# Side-chain edits in a minibinder for an acyl-CoA dehydrogenase/oxidase domain protein

The starting design was a 65-residue, three-helix minibinder that lay against a helical surface of its target, an acyl-CoA dehydrogenase/oxidase C-terminal domain-containing protein from Actinomycetota. All structures and binding outcomes here came from computation, not from measurement.

Target sequence: MLEFDHVAVGPDDLLEGDGDEITRAVLDRARIGTCAMVLGCCEEALAMAAAHVSEREQFGRPLSTNQGVALQAADAAIDTDGIRVTLQQAAWRLDNGLDISQAVPTAKWWAAEAGQRVVLTTQHLHGGTGADISHPAHRYFLWVLQLADSLGGAGTHLARLGSTIADGAS

Starting binder sequence: SMIAKGLLERGKNNPEDFIQFIEEASTERLREALEVAEEAEDADSPETRRVIRLLREELEERASS

Structure prediction before any mutation:
């Protein structure tokens, strides 16, 4: 969850009442934006993994005939669909001034939990290439982990403690 | 596609879990899985016919709601 810790504010910043509403609206949009970034990473990671396993089919035995590979890709695709649907619901409700008290936490939970599953799967589908720090698949993996951490509740607390020691608070 | 083949295989292996699994899937993804299942070499098998039936039922339900 995005914290309002380090907003640089001047002496005439937030109006009473209006300031709280503006801050909440900014945070809600930031949370939805973060979910959208997770979705984009998952979509790209899945597309890369699909291309990789299809290329292996061209150079050797078709990986698409491996039931484990197909099952893993399907699971990642369904998780990505869940991230998309819950994000779209939250964004639609926000744009229409509807209650978002459940929609935003639902989208955050899907982005954090399903997003990590997706990029772990797509990294695995790349095999040894997926562990290469310089490979784009590994960058999507790291990005989703970072974005998911910024969305978590209890996990955010633990991450903030660790970040204070190593990276700083978020 | 490989993803559609994976959905078909999941439905063939675990039909009870498949119903719950596809509730989260996009309608487009279900349509692709149905096409793959209908074109499969084993489309007449009891397992694949069951997956086809489940996919059609879900797609019809979504169309009527």
């Amino acid at each position: 969850m995005l914290e309002f810790d380090h907003v640089a504010v001047g002496p005439d910043d937030l109006l009473e009442g209006d300031g709280d509403e503006i801050t909440r609206a900014v945070l809600d949009r930031a949370r939805i934006g973060t979910c959208a970034m997770v979705l984009g990473c998952c979509e790209e990671a899945l597309a890369m993994a699909a291309a990789h396993v299809s290329e292996r089919e061209q150079f050797g035995r078709p990986l698409s005939t491996n039931q484990g590979v197909a099952l893993q890709a399907a699971d990642a695709a369904i998780d990505t669909d869940g991230i998309r649907v819950t994000l779209q619901q939250a964004a639609w409700r926000l744009d229409n001034g509807l209650d978002i008290s459940q929609a935003v936490p639902t989208a955050k939970w899907w982005a954090a939990e399903a997003g990590q599953r997706v990029v772990l799967t797509t990294q695995h589908l790349h095999g040894g290439t997926g562990a290469d720090i310089s490979h784009p698949a590994h960058r999507y993996f790291l990005w989703v982990l970072q974005l998911a951490d910024s969305l978590g509740g209890a996990g955010t607390h633990l991450a903030r403690l660790g970040s204070t020691i190593a990276d700083g608070a978020s | 596609s490989m993803i559609a083949k994976g959905l078909l295989e999941r439905g063939k292996n675990n039909p009870e879990d498949f119903i719950q699994f596809i509730e989260e899937a996009s309608t487009e993804r279900l349509r692709e899985a149905l096409e793959v299942a209908e074109e499969a070499e084993d489309a007449d098998s009891p397992e694949t016919r069951r997956v086809i039936r489940l996919l059609r039922e879900e797609l019809e339900e979504r169309a009527s709601s």

On the binder's first helix, Met2, Ile3 and Leu7 covered a nonpolar stretch of the target formed by Leu46, Ala50, Val53, Ala70, Ala73, Ala74, Ala77 and Ile78. Binder Glu9 lay against target Gln67 and Leu71, and Arg10 formed a salt bridge with target Asp75. From the second helix, Phe21 met target Asp75 and Ile78, while Glu24 reached target Trp110. Target Asp81 made a backbone hydrogen bond with Ser26, in a binder loop, and a salt bridge with Arg29, on the binder's third helix.

Each round made one edit to the current lead, meaning the best design up to that point. Edited residues always belonged to the binder.

1. For the binder carrying Met2 to Ile, predicted association with the target was favored over the starting design. Methionine had rested against target Ala50, Val53, Ala70 and Ala73. Isoleucine kept these neighbors and added Ser64 and Val69. Its branched, less flexible side chain probably fitted this largely nonpolar patch more snugly and had less freedom to lose on binding. The edit was carried forward.

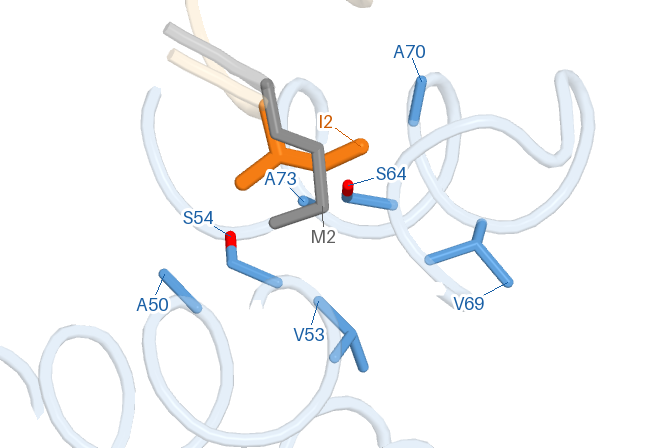
Met2 to Ile, with the old side chain in gray, the new one in orange and target residues, including Ala50, Val53, Ser64, Val69, Ala70 and Ala73, in blue. Dashes in these pictures mark polar contacts in a single prediction; the text goes by what most predictions agree on, which may be fewer bonds.

2. In silico, Ile3 to Lys was expected to lower affinity sharply. Ile3, on the first helix, had nestled among target Leu46, Ala73 and Ala77, whereas the lysine variant could not be placed reliably on the target. Those side chains offer nothing to balance a charge, so the cost of burying one was a likely cause. Ile3 stayed.

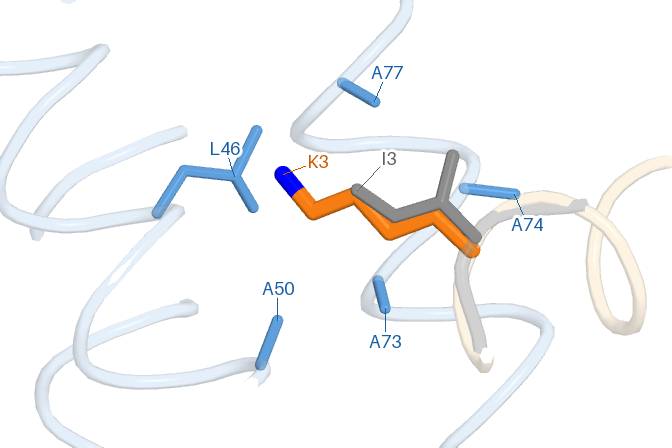
Ile3 to Lys, with the variant laid onto the earlier design's pose, near target Leu46, Ala73 and Ala77.

3. The Phe21 to Leu variant had lower predicted affinity than the current lead. In that lead, the phenylalanine on the second helix leaned on target Ile78, and leucine did the same. The edit exchanged a flat ring for a smaller, branched group, but the unchanged contact did not explain the loss. The variant was set aside.

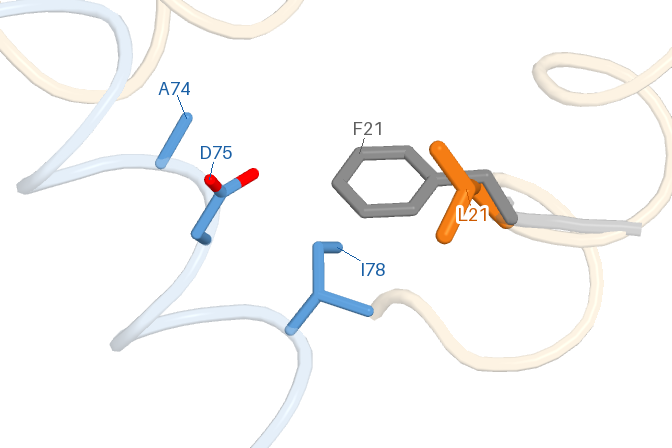
Phe21 to Leu beside target Ala74, Asp75 and Ile78.

4. Benchmarked against the current lead, the Glu24 to Trp variant ranked higher for predicted binding. Glutamate had touched only target Trp110. Tryptophan kept that contact and spread across Gly82, Val85 and Thr86, while binder Arg10 gained a contact with target Leu71. A glycine in a helix leaves a shallow hollow on the surface, and the broad indole ring plausibly covered this one along with its nonpolar surroundings. The variant, bearing Ile2 and Trp24, became the current lead.

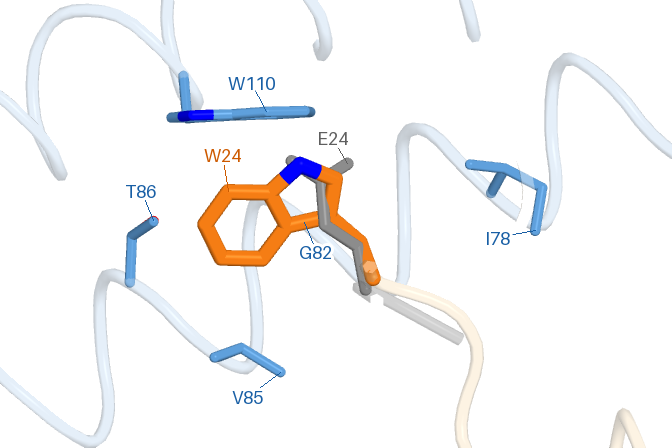
Glu24 to Trp among target Ile78, Gly82, Val85, Thr86 and Trp110.

5. Modeling suggested that, with Gly6 changed to Phe, the binder lost much of its affinity. Gly6, on the first helix, had only grazed target Ala70, Leu71 and Ala74. The variant sat in a different pose, with Phe6 against the target's Arg29, Ile32, Ala91 and Leu94. The original arrangement probably had no room for a ring, so these new contacts are best read as a sign of displacement. Gly6 was retained.

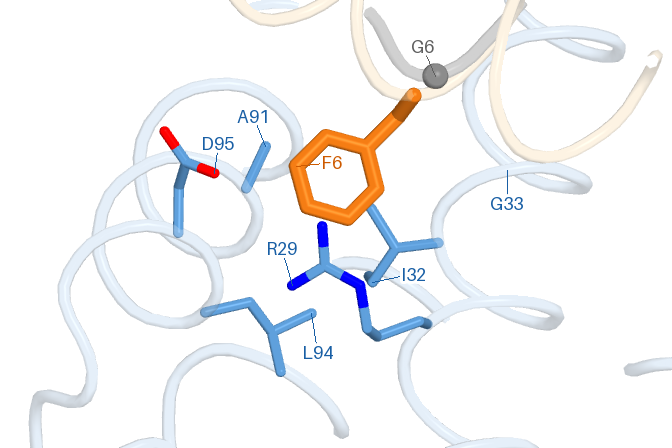
Gly6 to Phe, with the old binder laid onto the new pose, near target Arg29, Ile32, Ala91 and Leu94.

6. For the binder carrying Arg10 to Met, computed association was strongly disfavored relative to the current lead. Arginine had lain along target Leu71 and paired its positive charge with Asp75. With methionine, no dependable bound arrangement emerged. Methionine can imitate the nonpolar stem of arginine but not its charged tip, which pointed to the salt bridge as the important loss. The edit was dropped.

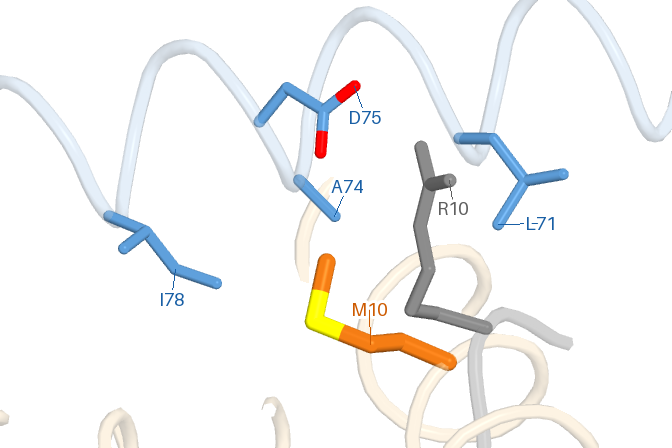
Arg10 to Met beside target Leu71, Ala74, Asp75 and Ile78.

7. By calculation, Arg10 to Leu was expected to reduce affinity greatly. The binder's position on the target was again uncertain. Leucine might in principle have suited target Leu71, but it could not replace arginine as a partner for Asp75. A flexible and a branched nonpolar side chain had now fared alike, suggesting that the missing charge mattered more than the shape of the replacement. Arg10 remained.

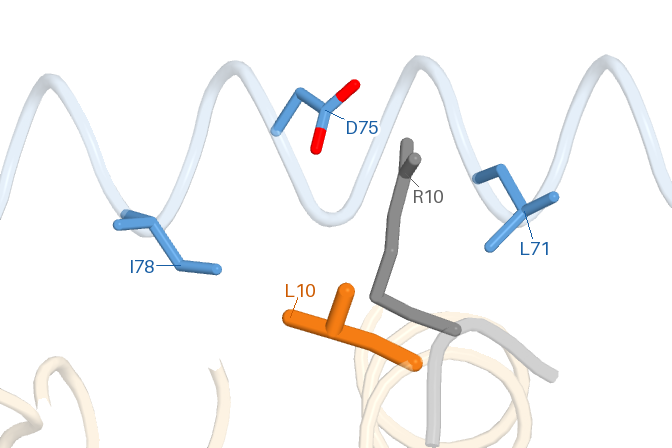
Arg10 to Leu beside target Leu71, Asp75 and Ile78.

8. The Phe21 to Met variant had a computed affinity similar to that of the current lead. Phenylalanine at this stage touched target Asp75 and Ile78, and methionine kept only Ile78. Apparently neither the aromatic ring nor its contact with Asp75 was essential. With no clear gain, the edit was not adopted.

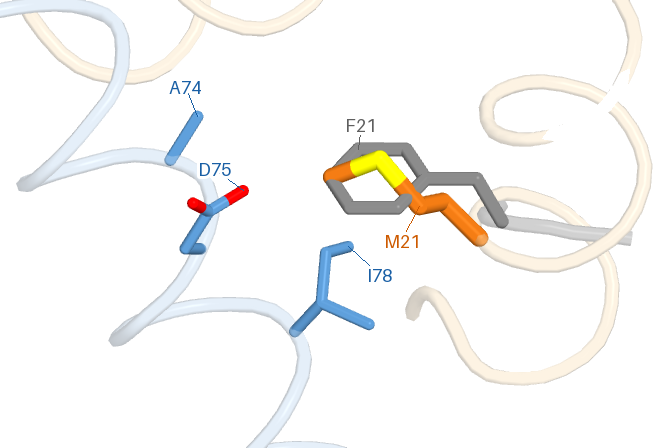
Phe21 to Met near target Ala74, Asp75 and Ile78.

9. Compared with the current lead, the Arg29 to Val variant ranked far lower for predicted binding. From the third helix, arginine had reached over target Ala77 and Asp81 and formed a salt bridge with the latter, although it also lay near the like charge of target Arg84. The valine variant yielded no trustworthy pose. Losing both reach and charge pairing presumably outweighed any relief from repulsion, and binder Arg29 was kept.

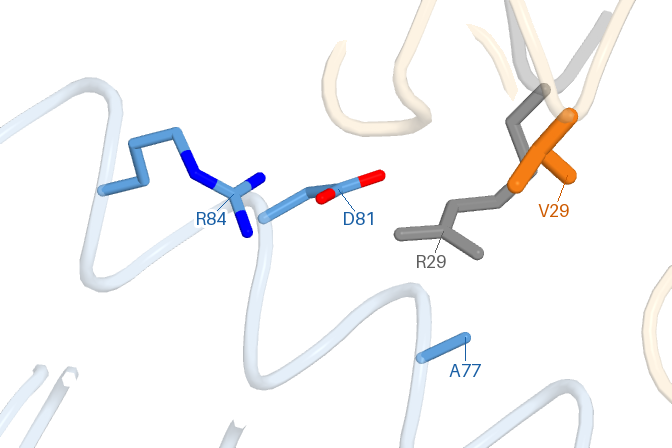
Arg29 to Val near target Ala77, Asp81 and Arg84.

10. Modeling indicated that Gly6 to Ala cost the binder a great deal of affinity. Where glycine had skimmed target Ala70, Leu71 and Ala74, alanine left the binder without a well-defined placement. Alanine adds just a methyl group and normally favors helices. Together with round 5, this suggested that binder and target approached too closely here for even a small side chain. The current lead kept its glycine.

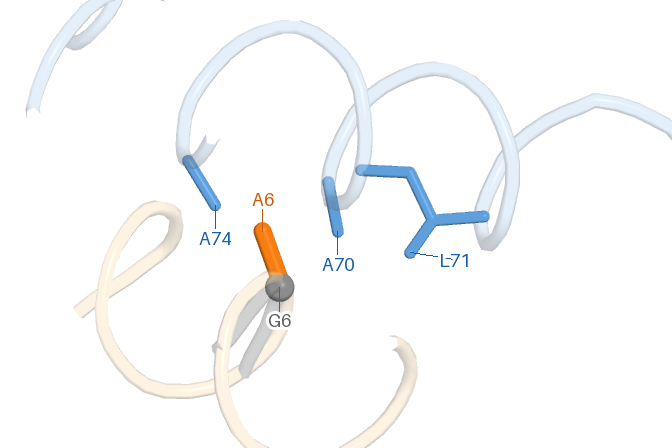
Gly6 to Ala, with the variant laid onto the earlier design's pose, beside target Ala70, Leu71 and Ala74.

11. Phe21 to Leu, now tried with Trp24 present, gave lower predicted affinity than the current lead. Leucine held on to target Ile78 but not Asp75, and binder Trp24 lost contact with target Val85. Methionine had given up Asp75 without penalty, so that loss was an unlikely explanation. The change at Trp24 may have contributed, though it could not account for round 3. The edit was discarded.

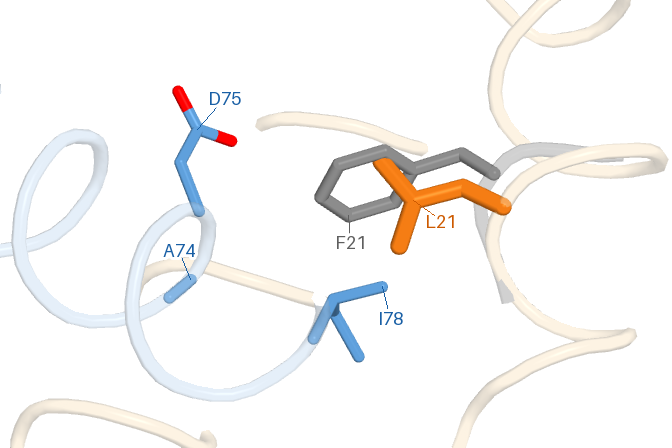
Phe21 to Leu with target Ala74, Asp75 and Ile78.

12. Set against the current lead, the Trp24 to Val variant ranked lower for modeled binding. Tryptophan had covered target Gly82, Val85, Thr86 and Trp110, whereas valine merely brushed Ile78, Asp81 and Val85. Binder Glu9 also parted from target Gln67, and Phe21 from target Asp75. Nonpolar character alone seemed insufficient without the reach and breadth of the ring. Trp24 stayed.

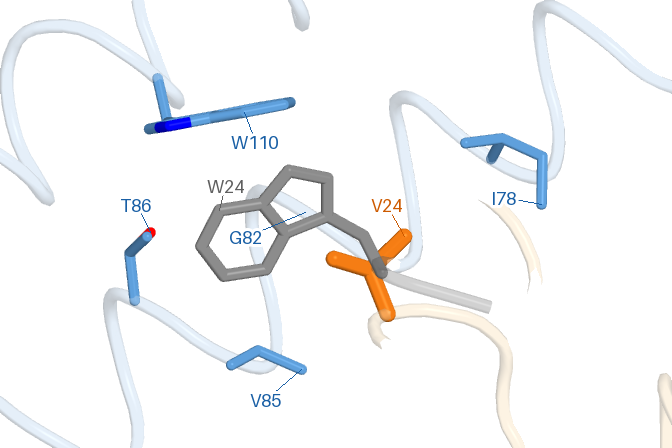
Trp24 to Val among target Ile78, Gly82, Val85, Thr86 and Trp110.

13. For the binder carrying Ala25 to His, predicted association was heavily disfavored relative to the current lead. This loop alanine had made only glancing contact with target Ile78 and Asp81. Histidine pressed against Ile78 and hydrogen-bonded to Asp81, but the backbone hydrogen bond between binder Ser26 and Asp81 disappeared. So did the contacts of Glu9 with target Gln67 and Phe21 with target Asp75. The larger residue may have made its own contacts by nudging the binder out of place. Ala25 was retained.

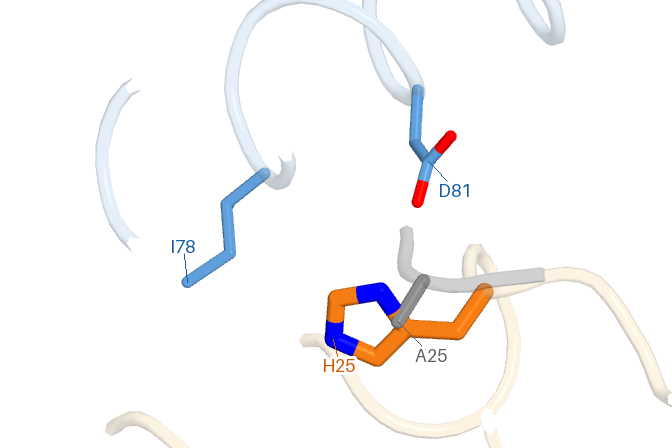
Ala25 to His beside target Ile78 and Asp81.

14. In silico, Arg10 to Glu was expected to weaken binding severely. Arginine had engaged target Leu71 and Asp75, and no reliable complex was obtained with glutamate. The edit removed the salt bridge and would have set a negative charge near Asp75. All three replacements tried here lacked a positive charge, and all fared far worse, consistent with a need for that pairing. The current lead was unchanged.

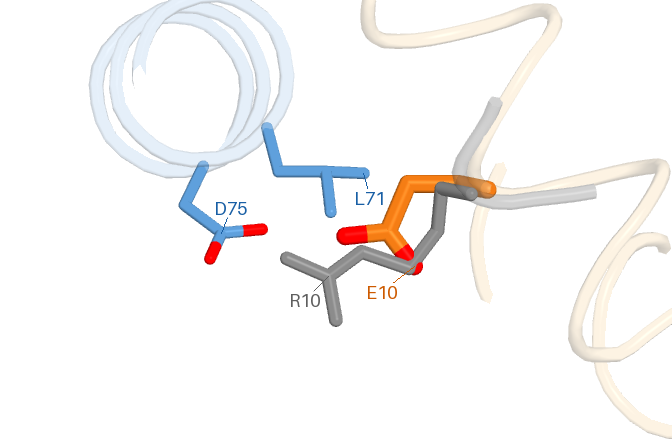
Arg10 to Glu near target Leu71 and Asp75.

15. The Phe21 to Asp variant had higher predicted affinity than the current lead. Aspartate kept the contact with target Ile78 and gave up Asp75. Binder Arg10 shifted from target Leu71 to Ile78, Trp24 left target Thr86, and Ser26 lost its backbone hydrogen bond to target Asp81. These contacts did not readily explain the gain, particularly for an acidic residue near an acidic surface, although the interface may have settled more favorably as a whole. The edit was carried forward.

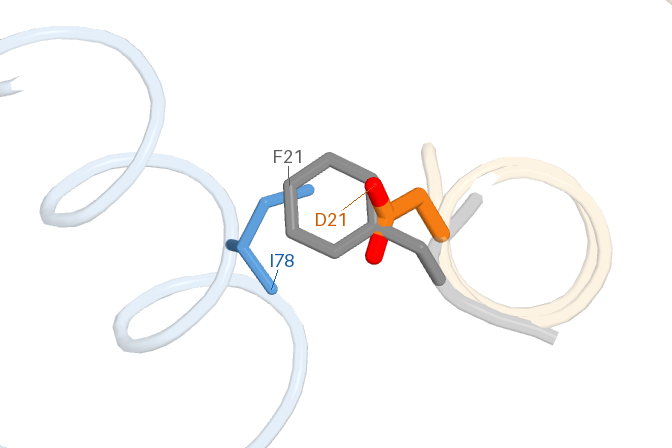
Phe21 to Asp, with the old binder laid onto the new pose, beside target Ile78.

16. Modeling suggested that, after Leu7 to Met, the binder retained about the same affinity. Leucine, on the first helix, had touched target Ala74 and Ile78, while methionine touched only Ile78. A nonpolar side chain of similar size against Ile78 appeared to be enough. The current lead kept Leu7.

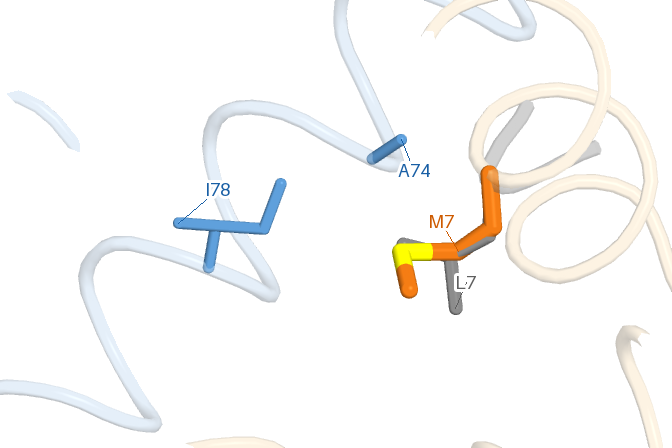
Leu7 to Met beside target Ala74 and Ile78.

The best design overall was the lead from round 15, which combined Met2 to Ile, Glu24 to Trp and Phe21 to Asp. It ranked far above the starting design for predicted binding, and its interface was modeled with confidence.

Final binder sequence: SIIAKGLLERGKNNPEDFIQDIEWASTERLREALEVAEEAEDADSPETRRVIRLLREELEERASS

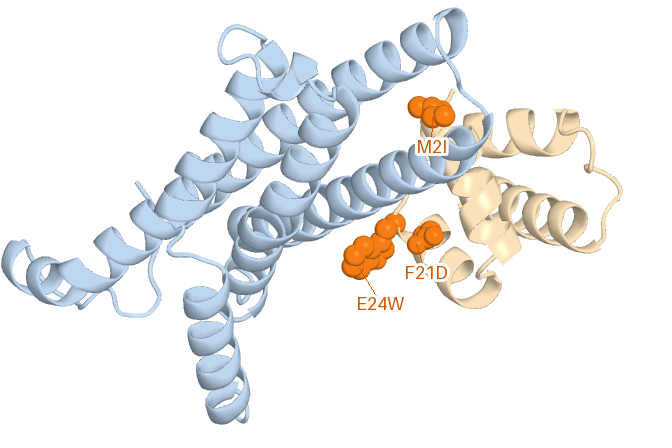
The whole final complex, with the target in pale blue, the binder in pale orange and the side chains that differ from the start as orange spheres.

Against this target, the predictions favored nonpolar coverage of the helical surface combined with positive partners for its aspartates. Binder Ile2 suited the patch around target Ala50, Val53, Val69 and Ala70, and Ile3 suited Leu46, Ala73 and Ala77. Either leucine or methionine served at binder position 7, against target Ile78. Position 24 did best with a large aromatic residue, tryptophan, which in the final complex covered target Gly82, Val85 and Trp110 and made a backbone hydrogen bond with Arg84. Binder Arg10 and Arg29 supplied the salt bridges to target Asp75 and Asp81, while Glu9, which was never varied, hydrogen-bonded to target Gln67. At binder position 21, aspartate was preferred to phenylalanine, methionine matched phenylalanine and leucine fell behind, for reasons that remained unclear.

The predictions disfavored replacing either of those arginines, putting lysine into the nonpolar patch at position 3, or shrinking Trp24 to valine. They also disfavored enlarging Gly6 or Ala25, whose small size probably allowed the rest of the binder to lie close to the target.